# Shaping a minibinder against a DinB-like protein

A tryptophan on one of the target's helices marked the binding site, with a cluster of histidines nearby and charged residues around the edges. The target was a DinB-like domain-containing protein from Geomicrobium, possibly just one domain of it.

Target sequence: MKKPFESFTQTIVEIERLQEFPEQDLVDPIEEGKWSIREIVAHLNAWDEQCLHNWLPDMKEGAVLEAFPEVEQFNKEQLQVREELGVKEIISAFTTDRRKLVHQLSTVDPEVRFTIGEGKREFSAESFAKMFAKHDQHHLEQIHTKLNDQ

Starting minibinder, 92 residues: MEEDEDGLEVSDDYVSVNIDGRRIVVEDEEDALEGVTMIAIDLSLEARKKLRRLLAHFFGLDDDELEEFVKDNFGDNIERAFVNAMEEVKNA

Here is the predicted structure of the unmutated complex.
Amino acid sequence: MKKPFESFTQTIVEIERLQEFPEQDLVDPIEEGKWSIREIVAHLNAWDEQCLHNWLPDMKEGAVLEAFPEVEQFNKEQLQVREELGVKEIISAFTTDRRKLVHQLSTVDPEVRFTIGEGKREFSAESFAKMFAKHDQHHLEQIHTKLNDQ
Amino acid sequence: MEEDEDGLEVSDDYVSVNIDGRRIVVEDEEDALEGVTMIAIDLSLEARKKLRRLLAHFFGLDDDELEEFVKDNFGDNIERAFVNAMEEVKNA
Repeated sequence: MKKPFESFTQTIVEIERLQEFPEQDLVDPIEEGKWSIREIVAHLNAWDEQCLHNWLPDMKEGAVLEAFPEVEQFNKEQLQVREELGVKEIISAFTTDRRKLVHQLSTVDPEVRFTIGEGKREFSAESFAKMFAKHDQHHLEQIHTKLNDQ
Repeated sequence: MEEDEDGLEVSDDYVSVNIDGRRIVVEDEEDALEGVTMIAIDLSLEARKKLRRLLAHFFGLDDDELEEFVKDNFGDNIERAFVNAMEEVKNA
């Protein structure tokens, strides 16, 4: 089994385990001036929805997918849209969407190559997933550091 | 093995940097490219500088060359996030 899909799927397990912690630990910022774990999961969910709705449907040979959004504005707006959701709701939304995303990515022909916006880097479904799996690992390390500091 | 004042460590097989107590390691081009787009948006300005130095060292590029390289691979919006990390001094 290819490592990027394994890591990308494993994030679901790590995020589901967050429900084992006191809610206070999940809603306090990981560090002063930074996101909470709740906000990190909301952020991961927002990018998964970007993938599901705006990138994955067009993954065909030679396609030029929609450009990456304005990153800082996208992150801010997507957290604002989710600000009224509880931790349990956000975890559930992430796990539901990530399962769907992993499944759909795995059905893309492995020989398909595409680019994103004006960028020239060619992606396959696998290299696309690997990019986001590395992003997951960065945030999982933040989460684990916060929870282990207790 | 060498480590400079920003925590950049260079060896024959990899380049790494310590960011907020975590060691980010790059062993090849795929590692470098796969990490830059999504990690940069979530780092502090100081941490983005360290990541930028790692990438510049790994690819042997100056600041302008690295920015163009990032833009060529990932487009304007990722490159802009990368550039913002480099421009803190102008606004201080």

Nothing was measured in a lab: every structure and outcome was computed.

At the start, the binder's first helix laid M38 and I41 against that tryptophan, W47, while binder D42 hydrogen-bonded to target H43, H135 and H139. Each variant was made from, and compared with, the best design so far, called the template. All mutations were in the binder.

## The third strand and fourth helix

R22->M replaced an arginine on the binder's third strand that rested against target E141. The calculation disfavored it, and the variant could not be placed reliably on the target. Methionine keeps a long chain but lacks charge and hydrogen-bond donors, probably making it a poorer neighbor for glutamate.

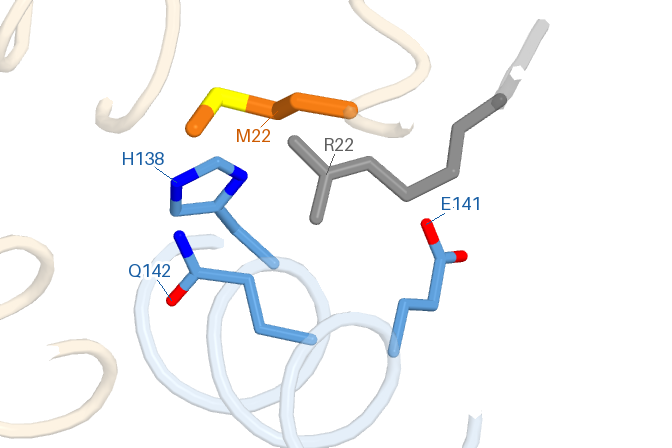
R22->M laid onto the template's pose, with the old side chain gray, the new one orange, and target H138, E141 and Q142 blue. Throughout, dashed lines are the polar contacts of just the one model drawn; only those that persist from model to model count as bonds in the text.

N84->K changed a fourth-helix asparagine that only grazed target E72. The predicted effect was negative, and no dependable binding mode emerged. Lysine near glutamate looks attractive on paper, and the faint original contact did not explain the loss.

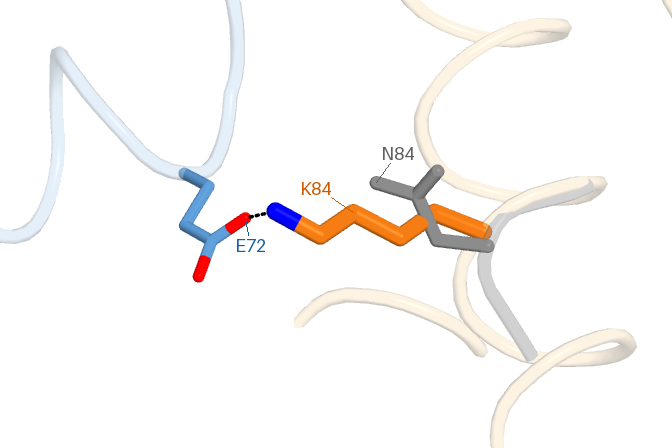
N84->K beside target E72.

On the same helix, N77->Y removed an asparagine that hydrogen-bonded to the backbone of target F68 and lay against P69 and E70. This variant was expected to be a weaker binder. Its placement was uncertain, perhaps because a bulky ring could not reproduce the small amide's close approach to the backbone.

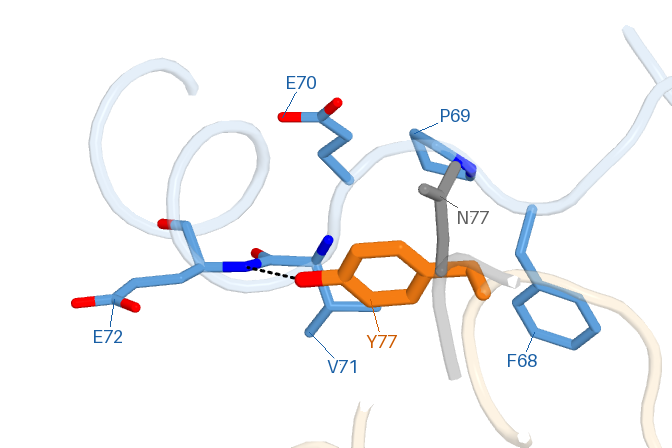
N77->Y with the target stretch from F68 to E72.

Next door, I78->W enlarged a side chain that touched target F68. The modelled interaction got weaker, leaving no trustworthy arrangement of the complex. Aromatic rings can pair well, but the space that held isoleucine may have been too small for tryptophan.

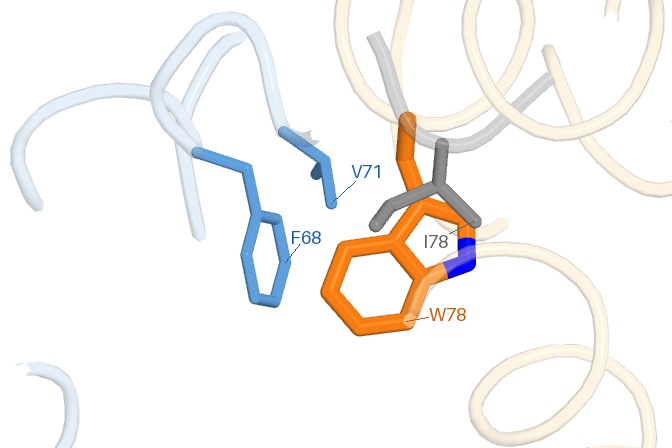
I78->W near target F68 and V71.

R80->N took away the fourth-helix arginine that formed a salt bridge with target E70. The score was essentially unchanged, and the template stayed. Asparagine made no lasting contact, suggesting that the bridge contributed little, as often happens when water competes for charged groups.

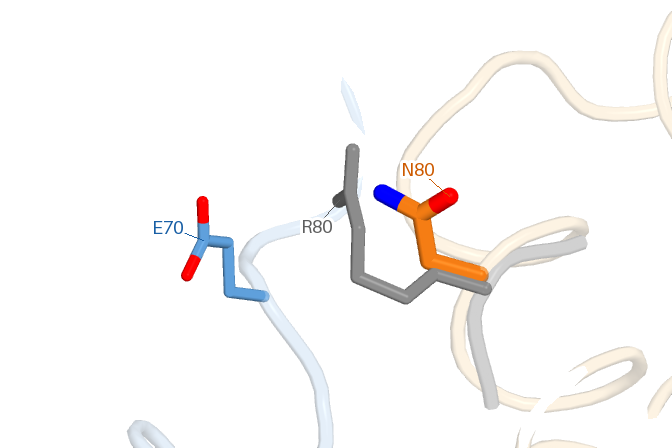
R80->N opposite target E70.

## The target's loops and histidines

R48->K/G75->K/D76->Y altered three binder positions. R48, on the second helix, had paired with target E72, and loop residue G75 had brushed target E118 and G119. D76, on the fourth helix, had made a backbone hydrogen bond to target E118 despite their like charges. The combination was inferior by the score and had no reliable pose. Any relief of repulsion may have been outweighed by losing glycine's flexibility or arginine's reach.

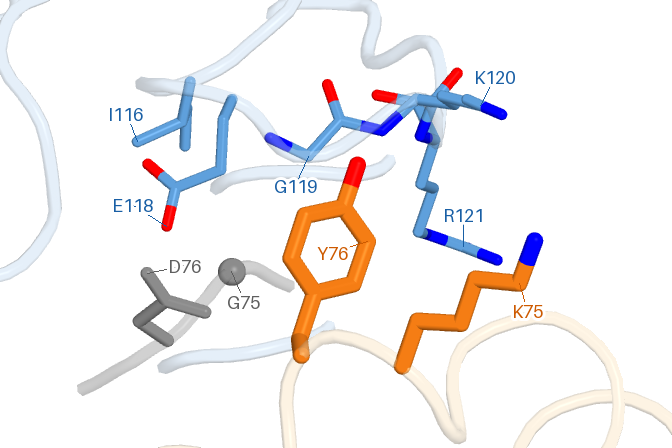
G75->K and D76->Y laid onto the template's pose near target E118, G119 and K120.

In G35->A/D42->S/N73->V, the first-helix glycine had skimmed target K134, and the loop aspartate had engaged the three target histidines. The third-helix asparagine had leaned on target R121, their backbones hydrogen-bonded. The calculation disfavored this set, and its docking was unresolved. Serine plausibly could not maintain the histidine network, although no single mutation could be blamed.

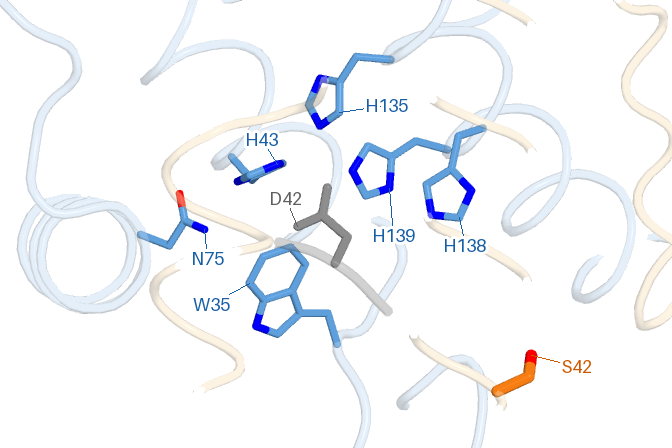
D42->S laid onto the template's pose, with target residues including H43, H135, H138 and H139.

K71->H/N73->Y/N77->F changed a third-helix lysine that scarcely reached target G119, along with the asparagines bonded to the backbones of target R121 and F68. A weaker binder was predicted, with no clear position on the target. The ring at 77 echoed the earlier tyrosine, but the other mutations could also have contributed.

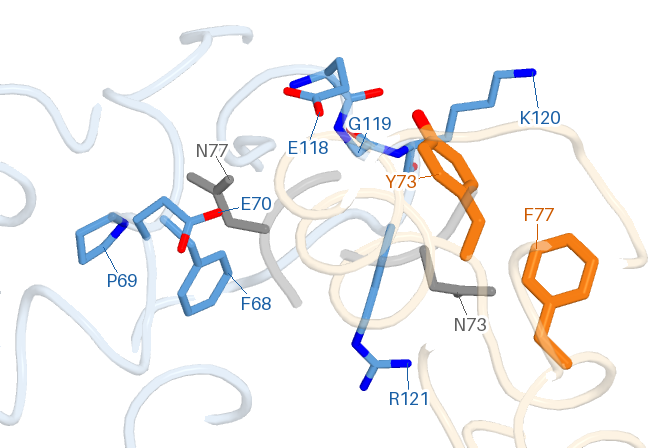
N73->Y and N77->F laid onto the template's pose near target F68 to E70 and E118 to R121.

## The first helix and its surroundings

E30->L replaced a first-helix glutamate that was salt-bridged to target R121. The predicted effect was negative, and the new contacts could not be read reliably. Leucine offers neither charge nor side-chain hydrogen bonds, so it probably suited this basic patch poorly.

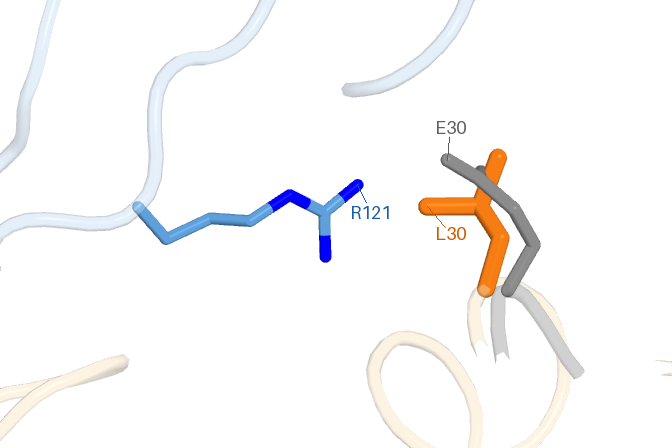
E30->L beside target R121.

T37->F/L43->P/S44->D spanned the first helix and the following loop. Binder T37 had only brushed target M131, L43 had grazed target H138, and S44 had no regular partner. The modelled interaction got stronger, and this variant became the template.

Binder F37 now nestled among target F68, M131 and F132, while P43 rested on target W35. Binder D44 formed a salt bridge with target K34 and a hydrogen bond to Q142. Elsewhere, binder E30 switched from target R121 to K130, I41 gained a backbone hydrogen bond to target N75, and M38 left target H135. Filling a hydrophobic patch, stiffening the loop and pairing charges could each have helped, but their shares were not separated.

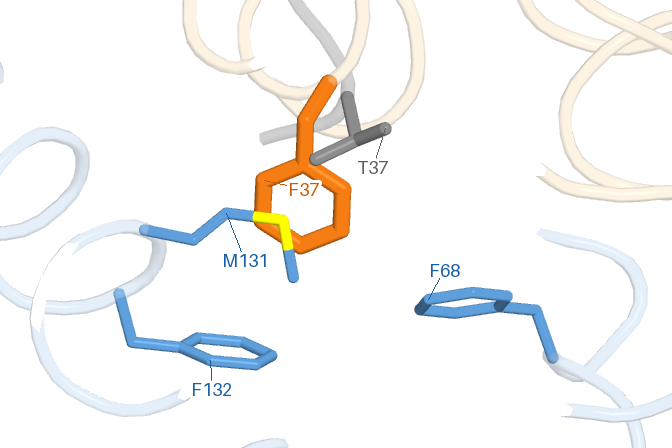
T37->F with target F68, M131 and F132.

D20->T/E29->Q/E30->K removed three acids from the binder. Loop residue D20 had lain against target E141; on the first helix, E29 had no consistent partner and E30 paired with target K130. The calculation disfavored the variant. T20 only skimmed target E141 and T145, Q29 remained unengaged, and K30 sat near target K130. Turning attraction into repulsion was a likely cause, though it was not tested alone.

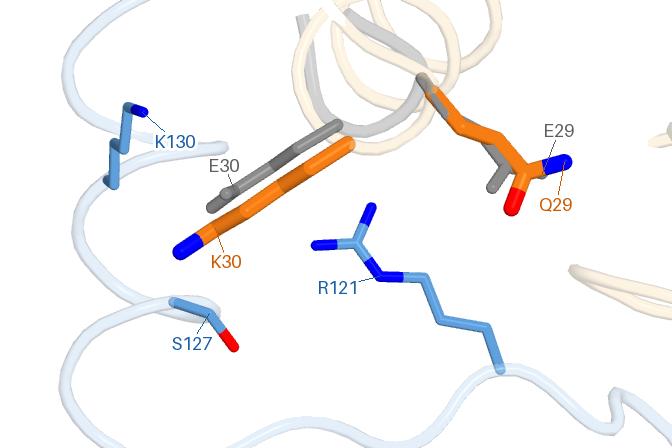
E30->K and E29->Q near target R121, S127 and K130.

## The acidic edges

R80->D reversed the charge of the fourth-helix arginine, still paired with target E70. The predicted effect was neutral, so the mutation was not kept. Aspartate found no steady partner, reinforcing the inference that this salt bridge was dispensable.

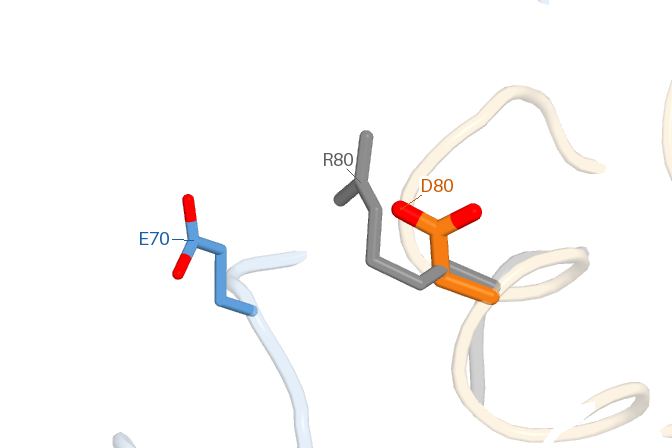
R80->D opposite target E70.

R22->Y returned to the third strand, where arginine now lay against target Q137 and E141, hydrogen-bonding to the first and salt-bridging to the second. The variant was superior by the score and became the template.

Tyrosine kept the packing against both residues without either polar bond. Binder E29 gained a salt bridge to target R121, D44 gained packing and a hydrogen bond with target H138, and E30 lost its bridge to target K130. A flat, polar-tipped ring may fit here better than a flexible chain, although methionine was tried on an earlier template and the distant shifts could also matter.

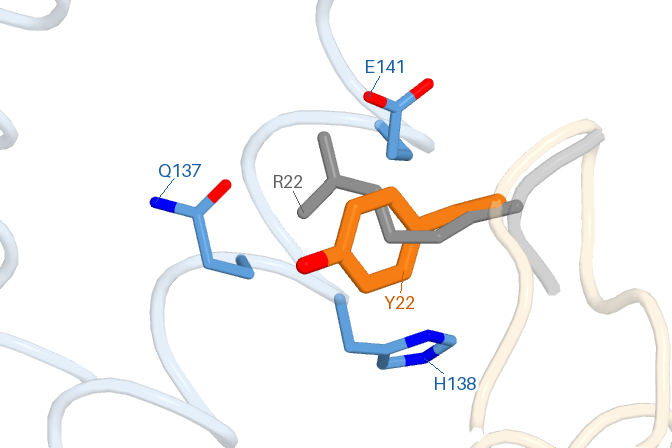
R22->Y with target Q137, H138 and E141.

## The hydrophobic center and the scaffold behind it

E34->A/I41->Q/R80->V changed two first-helix residues and one on the fourth helix. Binder E34 had touched target M131 and formed salt bridges with K130 and K134. I41 had sat against target W47, V71 and H135, with a backbone hydrogen bond to N75, while R80 by now hardly reached target E70.

This variant was expected to be a far weaker binder, and no credible pose remained. Given the earlier tolerance at 80, the likelier causes were the lost charge at 34 and a polar amide in the hydrophobic contact at 41.

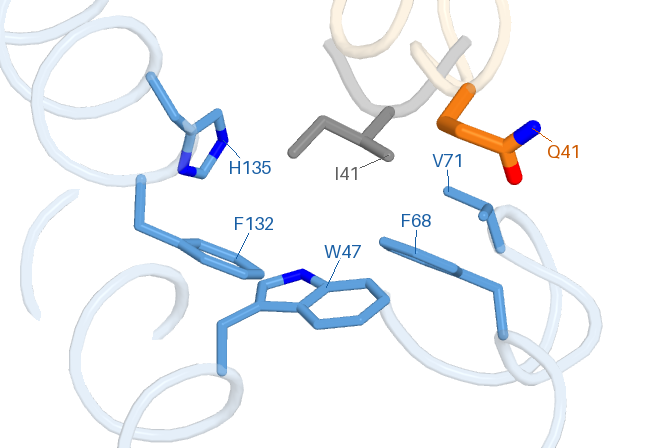
I41->Q among target W47, F68, V71, F132 and H135.

F74->L shrank a third-helix residue that contacted target F68, F123 and M131. The modelled interaction weakened. Leucine retained only the contact with F123, suggesting that hydrophobicity alone was insufficient and the ring's breadth was needed to span the patch.

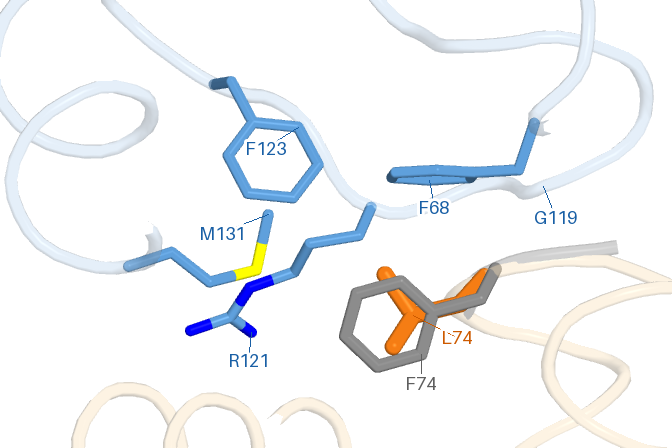
F74->L with target residues including F68, F123 and M131.

H57->R changed a second-helix residue with no sustained target contact. The result was inferior by the score. Arginine was equally unengaged, yet binder D44 lost its contacts with target H138, and N73 lost a hydrogen bond to target R121, which binder F74 now touched. The effect may have passed through the binder's fold; direct contacts did not explain it.

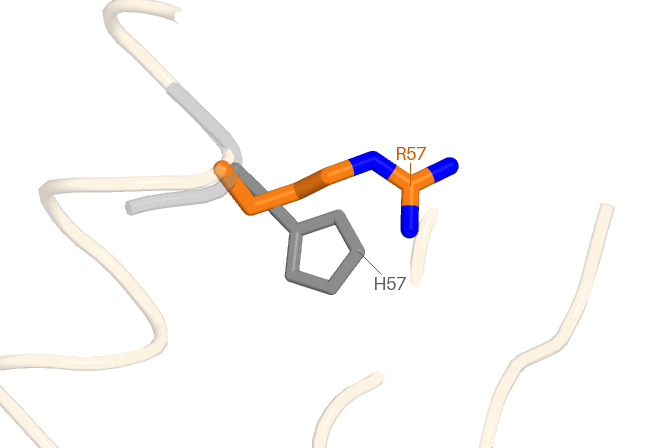
H57->R, with no target residue close enough to be drawn.

## The basic patch

E34->D shortened the first-helix acid that lay against target K130, M131 and K134 and paired with both lysines. The calculation favored it, and it was carried into the template.

Aspartate bridged target R121 and K134 while still touching M131. Binder E30 and D31 gained salt bridges to target K130 and K134, respectively, and F74 gained contact with target R121. In exchange, binder E29 lost its bridge and N73 a hydrogen bond to that arginine, and D44 lost its bond to target Q142. The shorter acid may have aligned the helix's charges better with the basic patch.

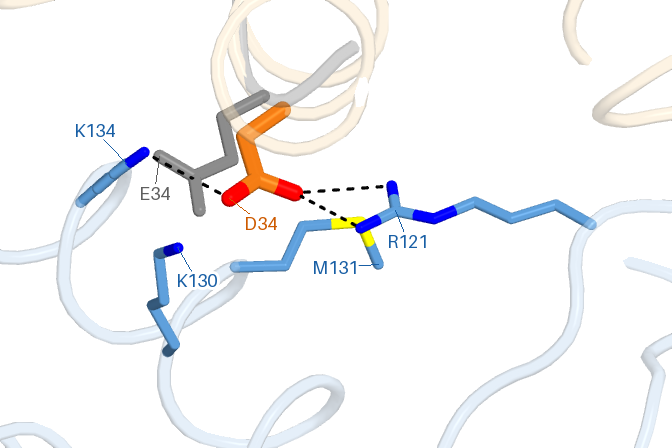
E34->D with target R121, K130, M131 and K134.

N73->L replaced the third-helix asparagine that rested on target R121 and shared backbone hydrogen bonds with K120 and R121. The predicted effect was negative. Leucine preserved those contacts and, like binder D72, added packing against target K120. Binder D34 gained a bridge to target K130 and D44 a bond to target Q142, but F74 lost target M131. That slip in the hydrophobic center may have outweighed the gains, though the contacts gave no firm explanation.

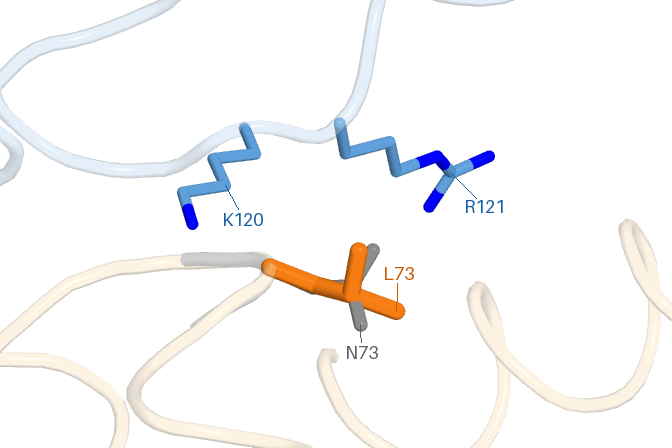
N73->L beside target K120 and R121.

## The interface as a whole

The best design carried R22->Y/E34->D/T37->F/L43->P/S44->D. It was far superior to the start by the score, and its interface was predicted with confidence.

Final sequence: MEEDEDGLEVSDDYVSVNIDGYRIVVEDEEDALDGVFMIAIDPDLEARKKLRRLLAHFFGLDDDELEEFVKDNFGDNIERAFVNAMEEVKNA

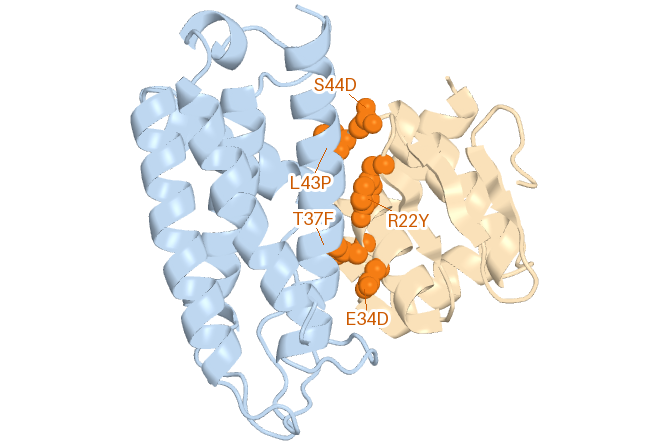
The final complex, with the target pale blue, the binder pale orange, and side chains differing from the start as orange spheres.

The predictions favored a hydrophobic center, with binder F37 and F74 against target F68 and M131, I41 against target W47, and isoleucine rather than tryptophan at 78. Around it, they favored acids at binder 30, 31 and 34 facing target R121, K130 and K134, with aspartate preferred at 34. Tyrosine suited binder position 22, and asparagine suited 73 and 77 beside the target's loops. The favored binder loop held D42, P43 and D44, although these, like F37 and I41, were tested only in combinations, and D31 was never varied.

Binder position 80 tolerated asparagine or aspartate. The changes to avoid, by these predictions, were removing or reversing the first helix's interface charges, shrinking F74, putting large rings at 77 or 78, and replacing N73 with a hydrophobic residue. Even peripheral positions 57 and 84 fared worse with the basic residues tried.